# Nanobody substitutions against UPF0235 protein SAMN02982931_00507

The target was UPF0235 protein SAMN02982931_00507 from Bauldia litoralis.

Target sequence: MARCFRVETGAVTVAVRLTPKASRNAMDGVAALSDGRPVAVARVTTPPADGAANKALSLLLAKTFKVPKSAVSIVSGHTSRLKQVRIEGDPDALSEIIAAWPVLS

Starting nanobody, numbered sequentially along the chain: QVQLQESGGGLVQPGGSLRLSCAASGRTDNIDAMSWFRQAPGKEREFVATALVDDDWEFYADSVQGRFTVSRDNAKNTVYLQMNSLKPEDTAVYYCAITENDEYSDDIAYWGQGTQVTVSS

Folding the sequences together gives this model.
Amino acid sequence: MARCFRVETGAVTVAVRLTPKASRNAMDGVAALSDGRPVAVARVTTPPADGAANKALSLLLAKTFKVPKSAVSIVSGHTSRLKQVRIEGDPDALSEIIAAWPVLS
Amino acid sequence: QVQLQESGGGLVQPGGSLRLSCAASGRTDNIDAMSWFRQAPGKEREFVATALVDDDWEFYADSVQGRFTVSRDNAKNTVYLQMNSLKPEDTAVYYCAITENDEYSDDIAYWGQGTQVTVSS
């Protein structure tokens, strides 16, 4: 499966599929979308309105990647469940965290 | 509503090349990604390649990696598929597809009518 992230200088950018209004906040793993792209599958309990789901996603990712909240930014897809999220940090360390995630079917 | 028009299919010998095009028209302001799928006789439609509209990020099926290149022209809302080193198993109807920005769905929103690619000696 192709990677759901790309490496940049001092960061990774992760393709994320976000499900709002879920029962809990979680990173579930990596899956392929209907258009074949690999994505990190995330769930947050908040609705999408007023940026609440985006804020919850940013907090979830900061905890998951063990980076400050300020190191996480949504760079595209602010009004879409399909988002690109930039995470500042050591790309090798960040990539290893993603590599440990289950591949969903 | 979005309309998709594929072109560029045809008959080619093994090892040959073809370039497919797909132009999107209509309400194209909400496109997230443009994709290629293919369906061989008696098989299910399968993913080939996807290009994001607002980024230079492309994705490929394992069976075509290194041989096919997807690209796009955002000014024309057109996606291309350059197919090199073609094999008989690449014979299929090739479909263009669009994914739209949506808070609740990541399903394919629109499909083209398809263009036939036949790889035969």

All structures and binding outcomes here were computed, and none was measured.

Trial 1. D54S/D55N/S105T was made on the starting binder. In CDR2, D54 had no stable contact, while D55 formed a salt bridge with target R6 and hydrogen-bonded to and lay against Q84. S105 in CDR3 grazed target R81. The set was predicted to be very helpful and became the running best. N55 kept the hydrogen bond but not the salt bridge, S54 brushed target S76 and Q84, and T105 still grazed R81. Binder W57 lost its packing against target A15 and Q84. These contacts did not explain the gain, though shedding adjacent negative charges may have suited the loop.

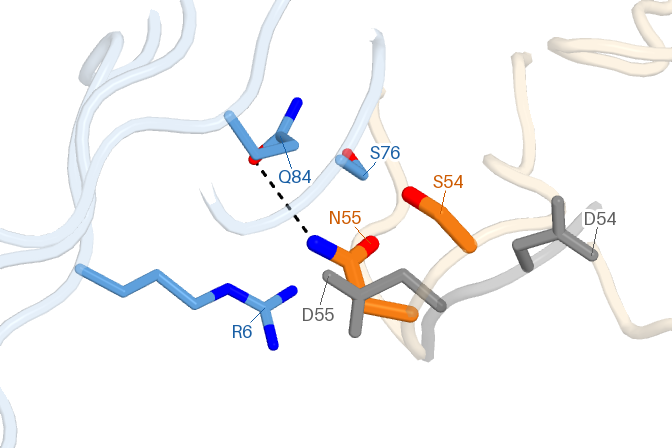
D55N and D54S near target R6, S76 and Q84, with old side chains gray, new ones orange and target residues blue. The close-ups each come from a single predicted structure, whose polar contacts are dashed; the description keeps to bonds found in a majority of the models.

Trial 2. F59Y/T99S/D102P changed CDR2 and CDR3. F59 had rested on target R37 and P38, T99 had hydrogen-bonded to target D35, and D102 had shared a backbone hydrogen bond with target R81. The combination was predicted to be very harmful, and no reliable complex emerged. Proline lacks an amide hydrogen and restricts the backbone, which could have upset the pairing with R81, but the other substitutions might equally have been responsible.

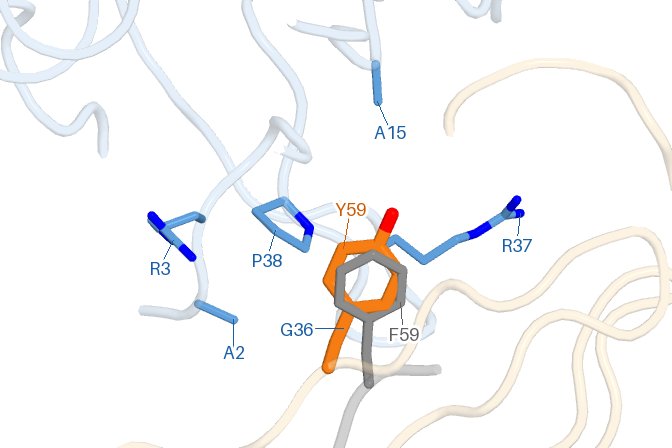
F59Y beside target R3, G36, R37 and P38.

Trial 3. E103Y replaced a CDR3 glutamate that lay against target T79. This single substitution was predicted to be helpful and was carried forward. The tyrosine packed against target P20, P48, T79, S80 and R81 and hydrogen-bonded to target N54 and K83. Elsewhere, binder W57 regained target Q84 and lost C4. A broad ring with a polar tip probably suited this patch, covering the prolines while reaching hydrogen-bond partners.

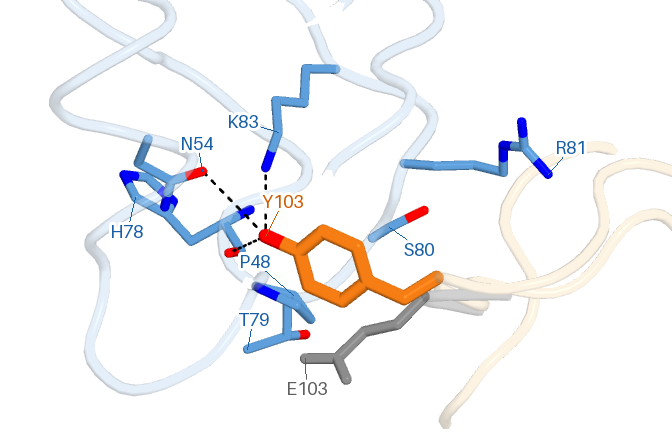
E103Y among target P48, N54, T79, S80, R81 and K83.

Trial 4. N55F/W57L/Y103F altered the hydrogen bond from N55 to target Q84, the packing of W57 on target F5, R6, T13 and Q84, and the new tyrosine's contacts. The prediction was that this would be very harmful. F55 lay against target T13, V75, S76 and Q84, but L57 reached only R6 and Q84. F103 retained P48, T79 and S80 without the hydrogen bonds, and binder D106 lost a salt bridge to target R81. The added packing at 55 apparently could not offset the losses.

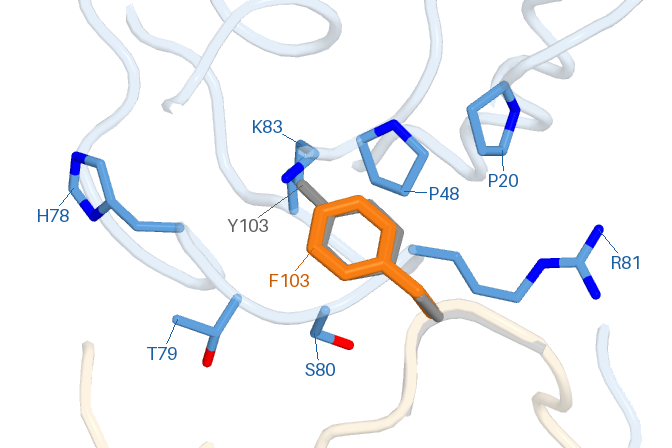
Y103F near target P20, P48, T79, S80 and K83.

Trial 5. D32E/T50Y/Y104R touched all three CDRs. D32 had formed a salt bridge with target R37, close to the like-charged target D35. T50 had packed against that aspartate and hydrogen-bonded to its backbone, and the backbone of Y104 had bonded to target R81. Together they were predicted to be very harmful, leaving no dependable pose. A bulky tyrosine may have crowded target D35, or the new arginine may have been repelled by R81.

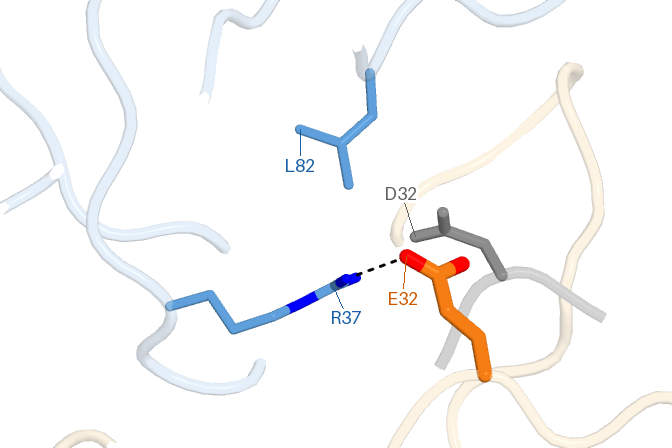
D32E with target R37 and L82.

Trial 6. W57I exchanged the CDR2 tryptophan, which lay across target F5, R6, T13 and Q84, for a branched aliphatic residue. Alone, it was predicted to be very harmful. The binder could no longer be placed with confidence. Hydrophobicity was apparently insufficient here, and the broad, flat indole was probably needed to span these strand residues.

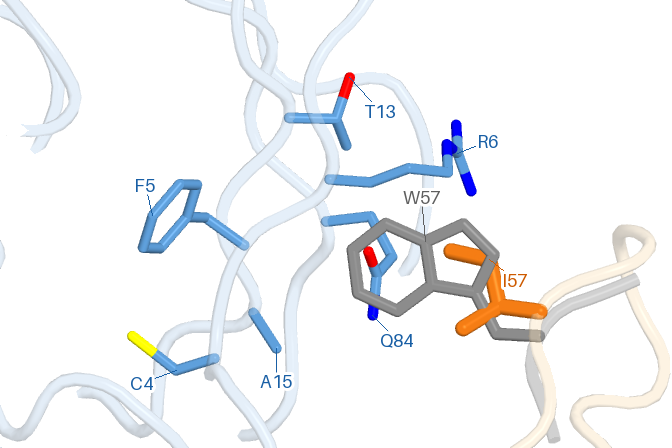
W57I against target F5, R6, T13, A15 and Q84.

Trial 7. E58T/N101E/D102Q involved the backbone hydrogen bond from E58 in CDR2 to target R6, the packing of N101 on target S80, and the backbone bonds from D102 to S80 and R81. The trio was predicted to be helpful and became the running best. All those contacts persisted. Binder D32 gained packing on target L82, and Y103 gained a backbone hydrogen bond to R81. The loops may have settled more snugly, but no individual substitution could be credited.

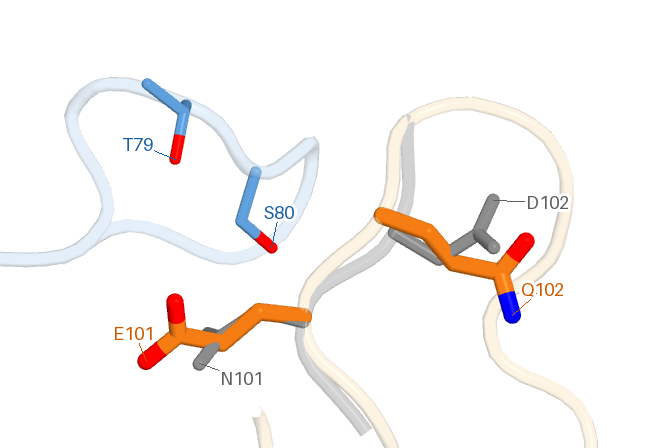
D102Q and N101E beside target T79 and S80.

Trial 8. D32F put an aromatic ring in CDR1, where the aspartate had paired with target R37 and rested on L82. A very harmful effect was predicted, with no trustworthy pose. Losing the salt bridge and adding bulk were both plausible causes. Glutamate had also fared badly here, although alongside other substitutions, so length might matter as well as charge.

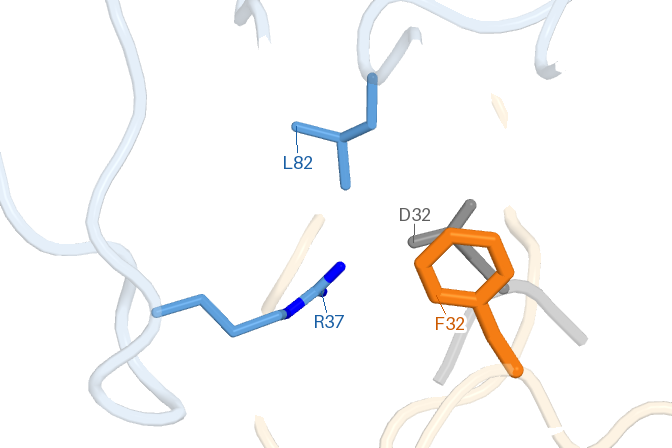
D32F with target R37 and L82.

Trial 9. W57A cut the side chain covering target F5, R6, T13 and Q84 down to a methyl group. This was predicted to be very harmful, and no convincing complex formed. Alanine was unlikely to clash, so the result suggested that the missing tryptophan surface, more than the shape of its replacement, also lay behind the isoleucine outcome.

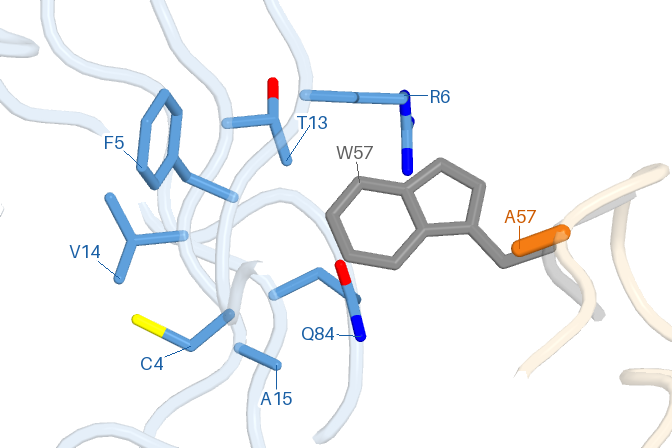
W57A facing target F5, R6, T13, A15 and Q84.

Trial 10. S35A/L52P/Y104I changed a CDR1 serine that grazed target D35, a CDR2 leucine packed on target R37, and a CDR3 tyrosine whose backbone bonded to target R81. The set was predicted to be very harmful. A35 and I104 behaved like their predecessors, but P52 only brushed R37. Binder T50, D56 and T99 gained contacts, while D32 lost target L82, S54 lost a hydrogen bond to S76, and E101 lost S80. Proline was the likeliest cause, since it could both distort CDR2 and uncover R37.

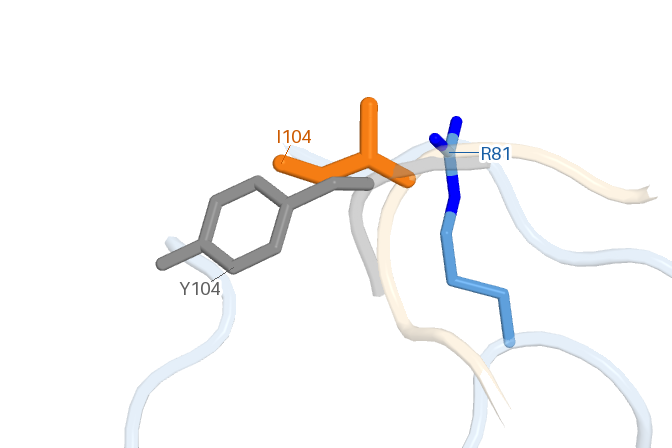
Y104I next to target R81.

Trial 11. Y103R/D106T/D107E lay entirely in CDR3. Y103 had covered the patch around target P48, D106 had formed salt bridges with target R17 and R81 and packed on L82, and D107 had skimmed target S34. These substitutions were predicted to be very harmful. R103 made only glancing contacts, and E107 still skimmed S34. T106 packed on target L33 and L82 and made a backbone bond to S34, but the salt bridges vanished, as did the backbone pairing of binder Q102 with R81. Removing an acid and adding a base probably suited this arginine-rich surface poorly.

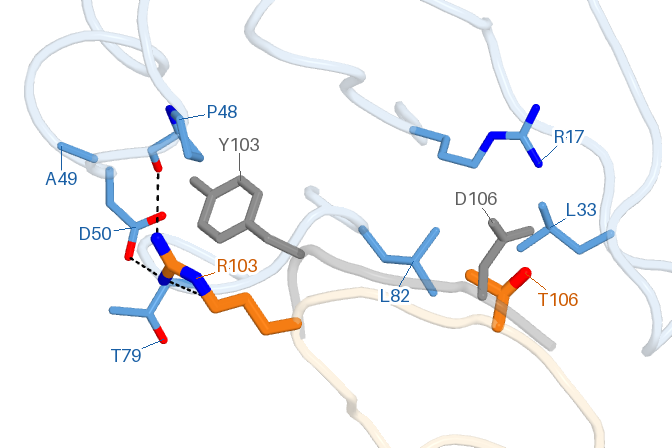
Y103R and D106T with target R17, L33, P48, D50, T79 and L82.

Trial 12. W57S/D107T/I108K replaced the tryptophan on the target's strands, the aspartate skimming target S34, and the CDR3 isoleucine packed on target S34 and D35. The result was predicted to be very harmful, and the pose was unresolved. Given the single substitutions at 57, losing the tryptophan could have sufficed, so little was learned about 107 or 108.

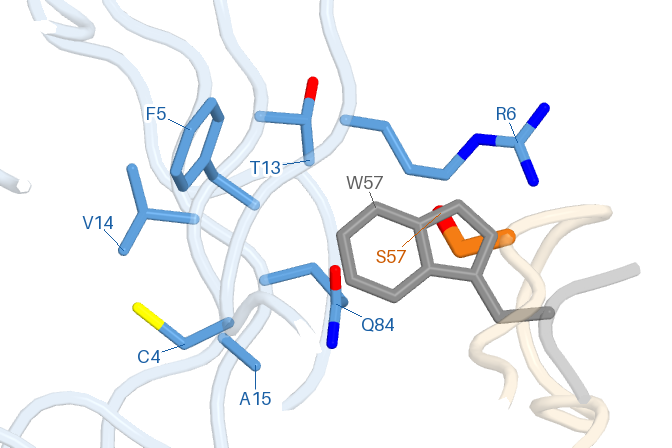
W57S facing target F5, R6, T13, A15 and Q84.

Trial 13. Q102D/Y103I/T105D changed the glutamine whose backbone bonded to target S80 and R81, the tyrosine reaching from target P20 to K83, and a threonine grazing R81. Collectively they were predicted to be very harmful. D102 and D105 made only faint contacts, and I103 packed on target P48 alone. Binder D107 gained a hydrogen bond to target S34, but D32, T50 and S54 each lost contact. CDR3 seemed to have slipped from its backbone pairing with R81, possibly loosening the wider interface.

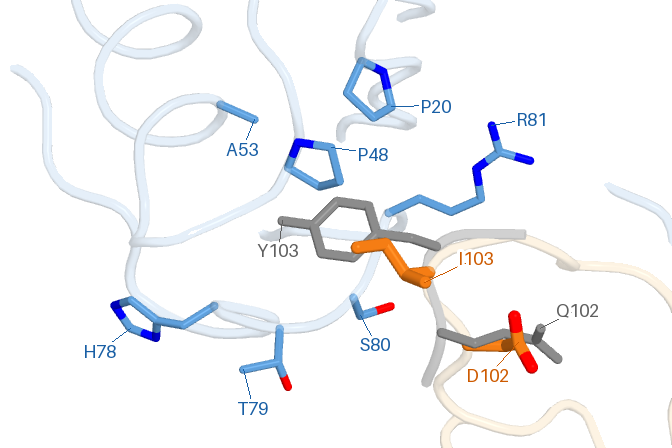
Y103I and Q102D near target P20, P48, T79, S80 and R81.

Trial 14. N55G/Q102D/Y103E removed the side chain hydrogen-bonded to target Q84 and restored the starting residues at 102 and 103, where glutamine and tyrosine had engaged the target around S80 and R81. This was predicted to be harmless but no improvement, so the running best stayed. G55 had no stable contact and E103 packed only on target P48, yet D102 kept the backbone pairing with R81. Binder S54 gained a backbone bond to Q84, W57 picked up target A15, and Y104 reached P48, although T50 lost packing on target D35. The gains may have compensated, and the tyrosine at 103 was evidently dispensable in this setting.

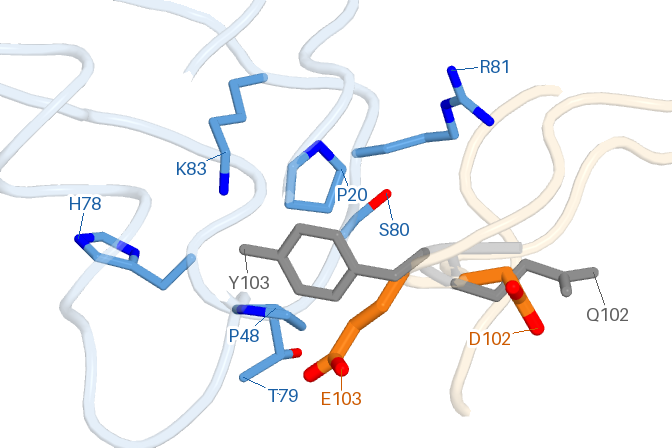
Y103E and Q102D near target P20, P48, S80, R81 and K83.

Trial 15. Y103E/D106Y/D107Q replaced the tyrosine on the target's P48 patch, the aspartate bridging target R17 and R81, and the aspartate skimming target S34. The combination was predicted to be very harmful. E103 had no lasting contact, Y106 packed on target R37 and L82 without salt bridges, and Q107 still skimmed S34. Binder D32, T50 and S54 again lost contacts. Because E103 had been tolerated in trial 14, suspicion fell on the lost charge and added bulk at 106, though neither was isolated.

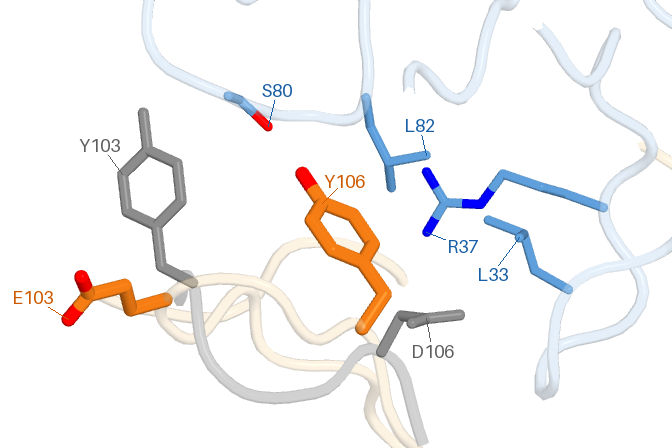
Y103E and D106Y with target L33, R37, S80 and L82, the old binder laid onto the new pose.

Trial 16. F59M swapped the CDR2 ring resting on target R37 and P38 for a flexible, nonpolar chain. That substitution alone was predicted to be very harmful and yielded no credible pose. A rigid aromatic face probably fitted the arginine and proline better. Tyrosine had kept the ring in trial 2, but its companions left open whether the hydroxyl was tolerated.

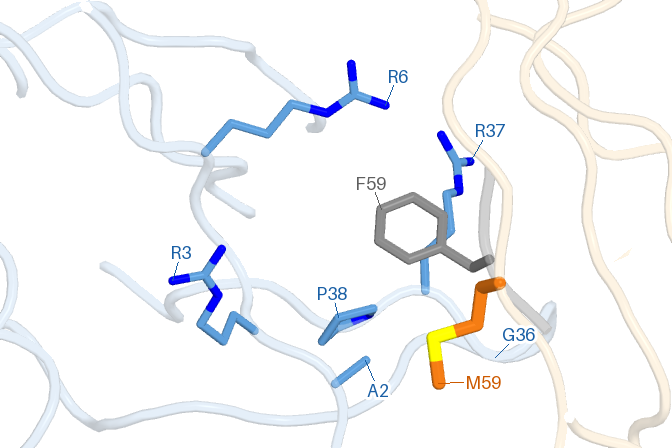
F59M beside target R3, G36, R37 and P38.

Trial 17. Y104L replaced the CDR3 tyrosine that hydrogen-bonded to target R81 through its backbone. Leucine was predicted to be harmless, with essentially no change, and was not carried forward. The bond remained, as it had with isoleucine, suggesting that the main chain mattered more here than the ring.

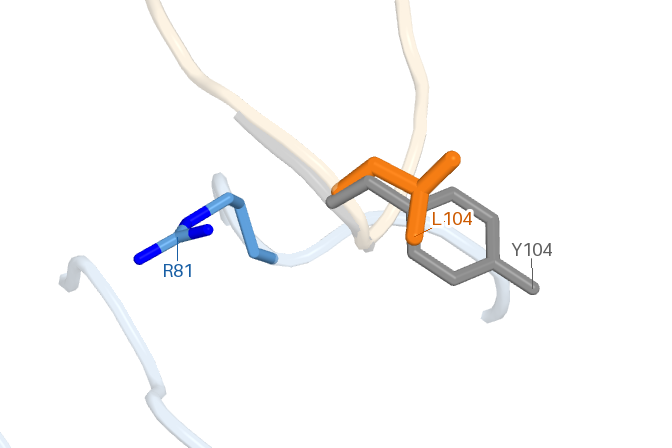
Y104L next to target R81.

Trial 18. S35E/L52Q/Y103F changed the serine grazing target D35, the leucine on target R37, and the tyrosine hydrogen-bonded to target K83. The prediction was very harmful, with no well-defined complex. Glutamate may have been repelled by target D35, and glutamine offered R37 less nonpolar surface. F103 had allowed a pose in trial 4, making it a less likely sole cause.

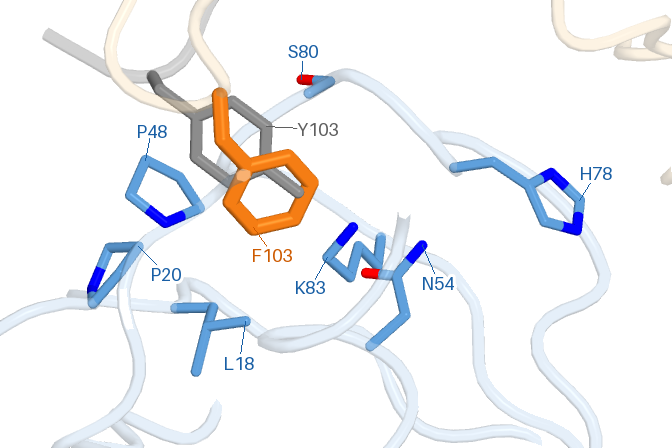
Y103F near target P20, P48, N54, S80 and K83.

The best design overall came from trial 7 and carried D54S/D55N/E58T/N101E/D102Q/E103Y/S105T. It was predicted to bind far better than the start, with a confidently modelled interface.

Final sequence: QVQLQESGGGLVQPGGSLRLSCAASGRTDNIDAMSWFRQAPGKEREFVATALVSNDWTFYADSVQGRFTVSRDNAKNTVYLQMNSLKPEDTAVYYCAITEEQYYTDDIAYWGQGTQVTVSS

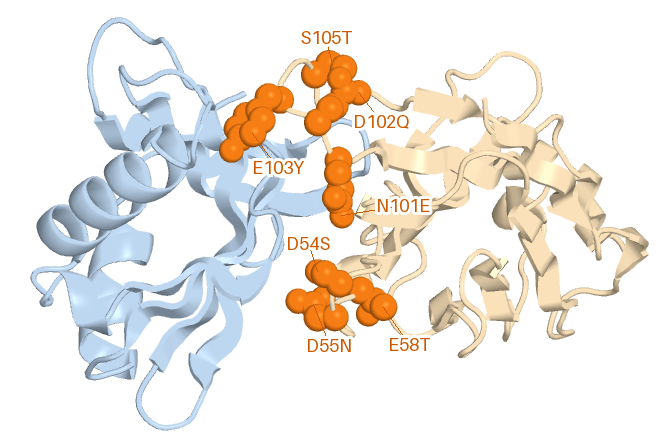
The final complex, with the target pale blue, the binder pale orange and side chains that differ from the start as orange spheres.

For this target, the predictions favored tryptophan at binder position 57 across target F5, R6, T13 and Q84, phenylalanine at 59 on target R37 and P38, and aspartate at 32 paired with R37. Single substitutions supported each. Tyrosine at 103 improved predicted binding at the target's P20, P48 and K83 patch, although one combination managed without it.

With evidence only from grouped substitutions, they also favored aspartate at 106 between target R17 and R81, leucine at 52, and small, neutral, polar residues at 54 and 55. Target D35 stayed enclosed by binder T50, T99, I108 and the untested framework residues F37 and F47. The backbone at 102 to 104 held target S80 and R81, and position 104 accepted leucine.

The clearest things to avoid were smaller residues at 57, loss of the ring at 59 and a bulky, uncharged residue at 32. More tentatively, the predictions disfavored proline at 52 or 102, removal of the acid at 106, and added bulk or negative charge beside target D35.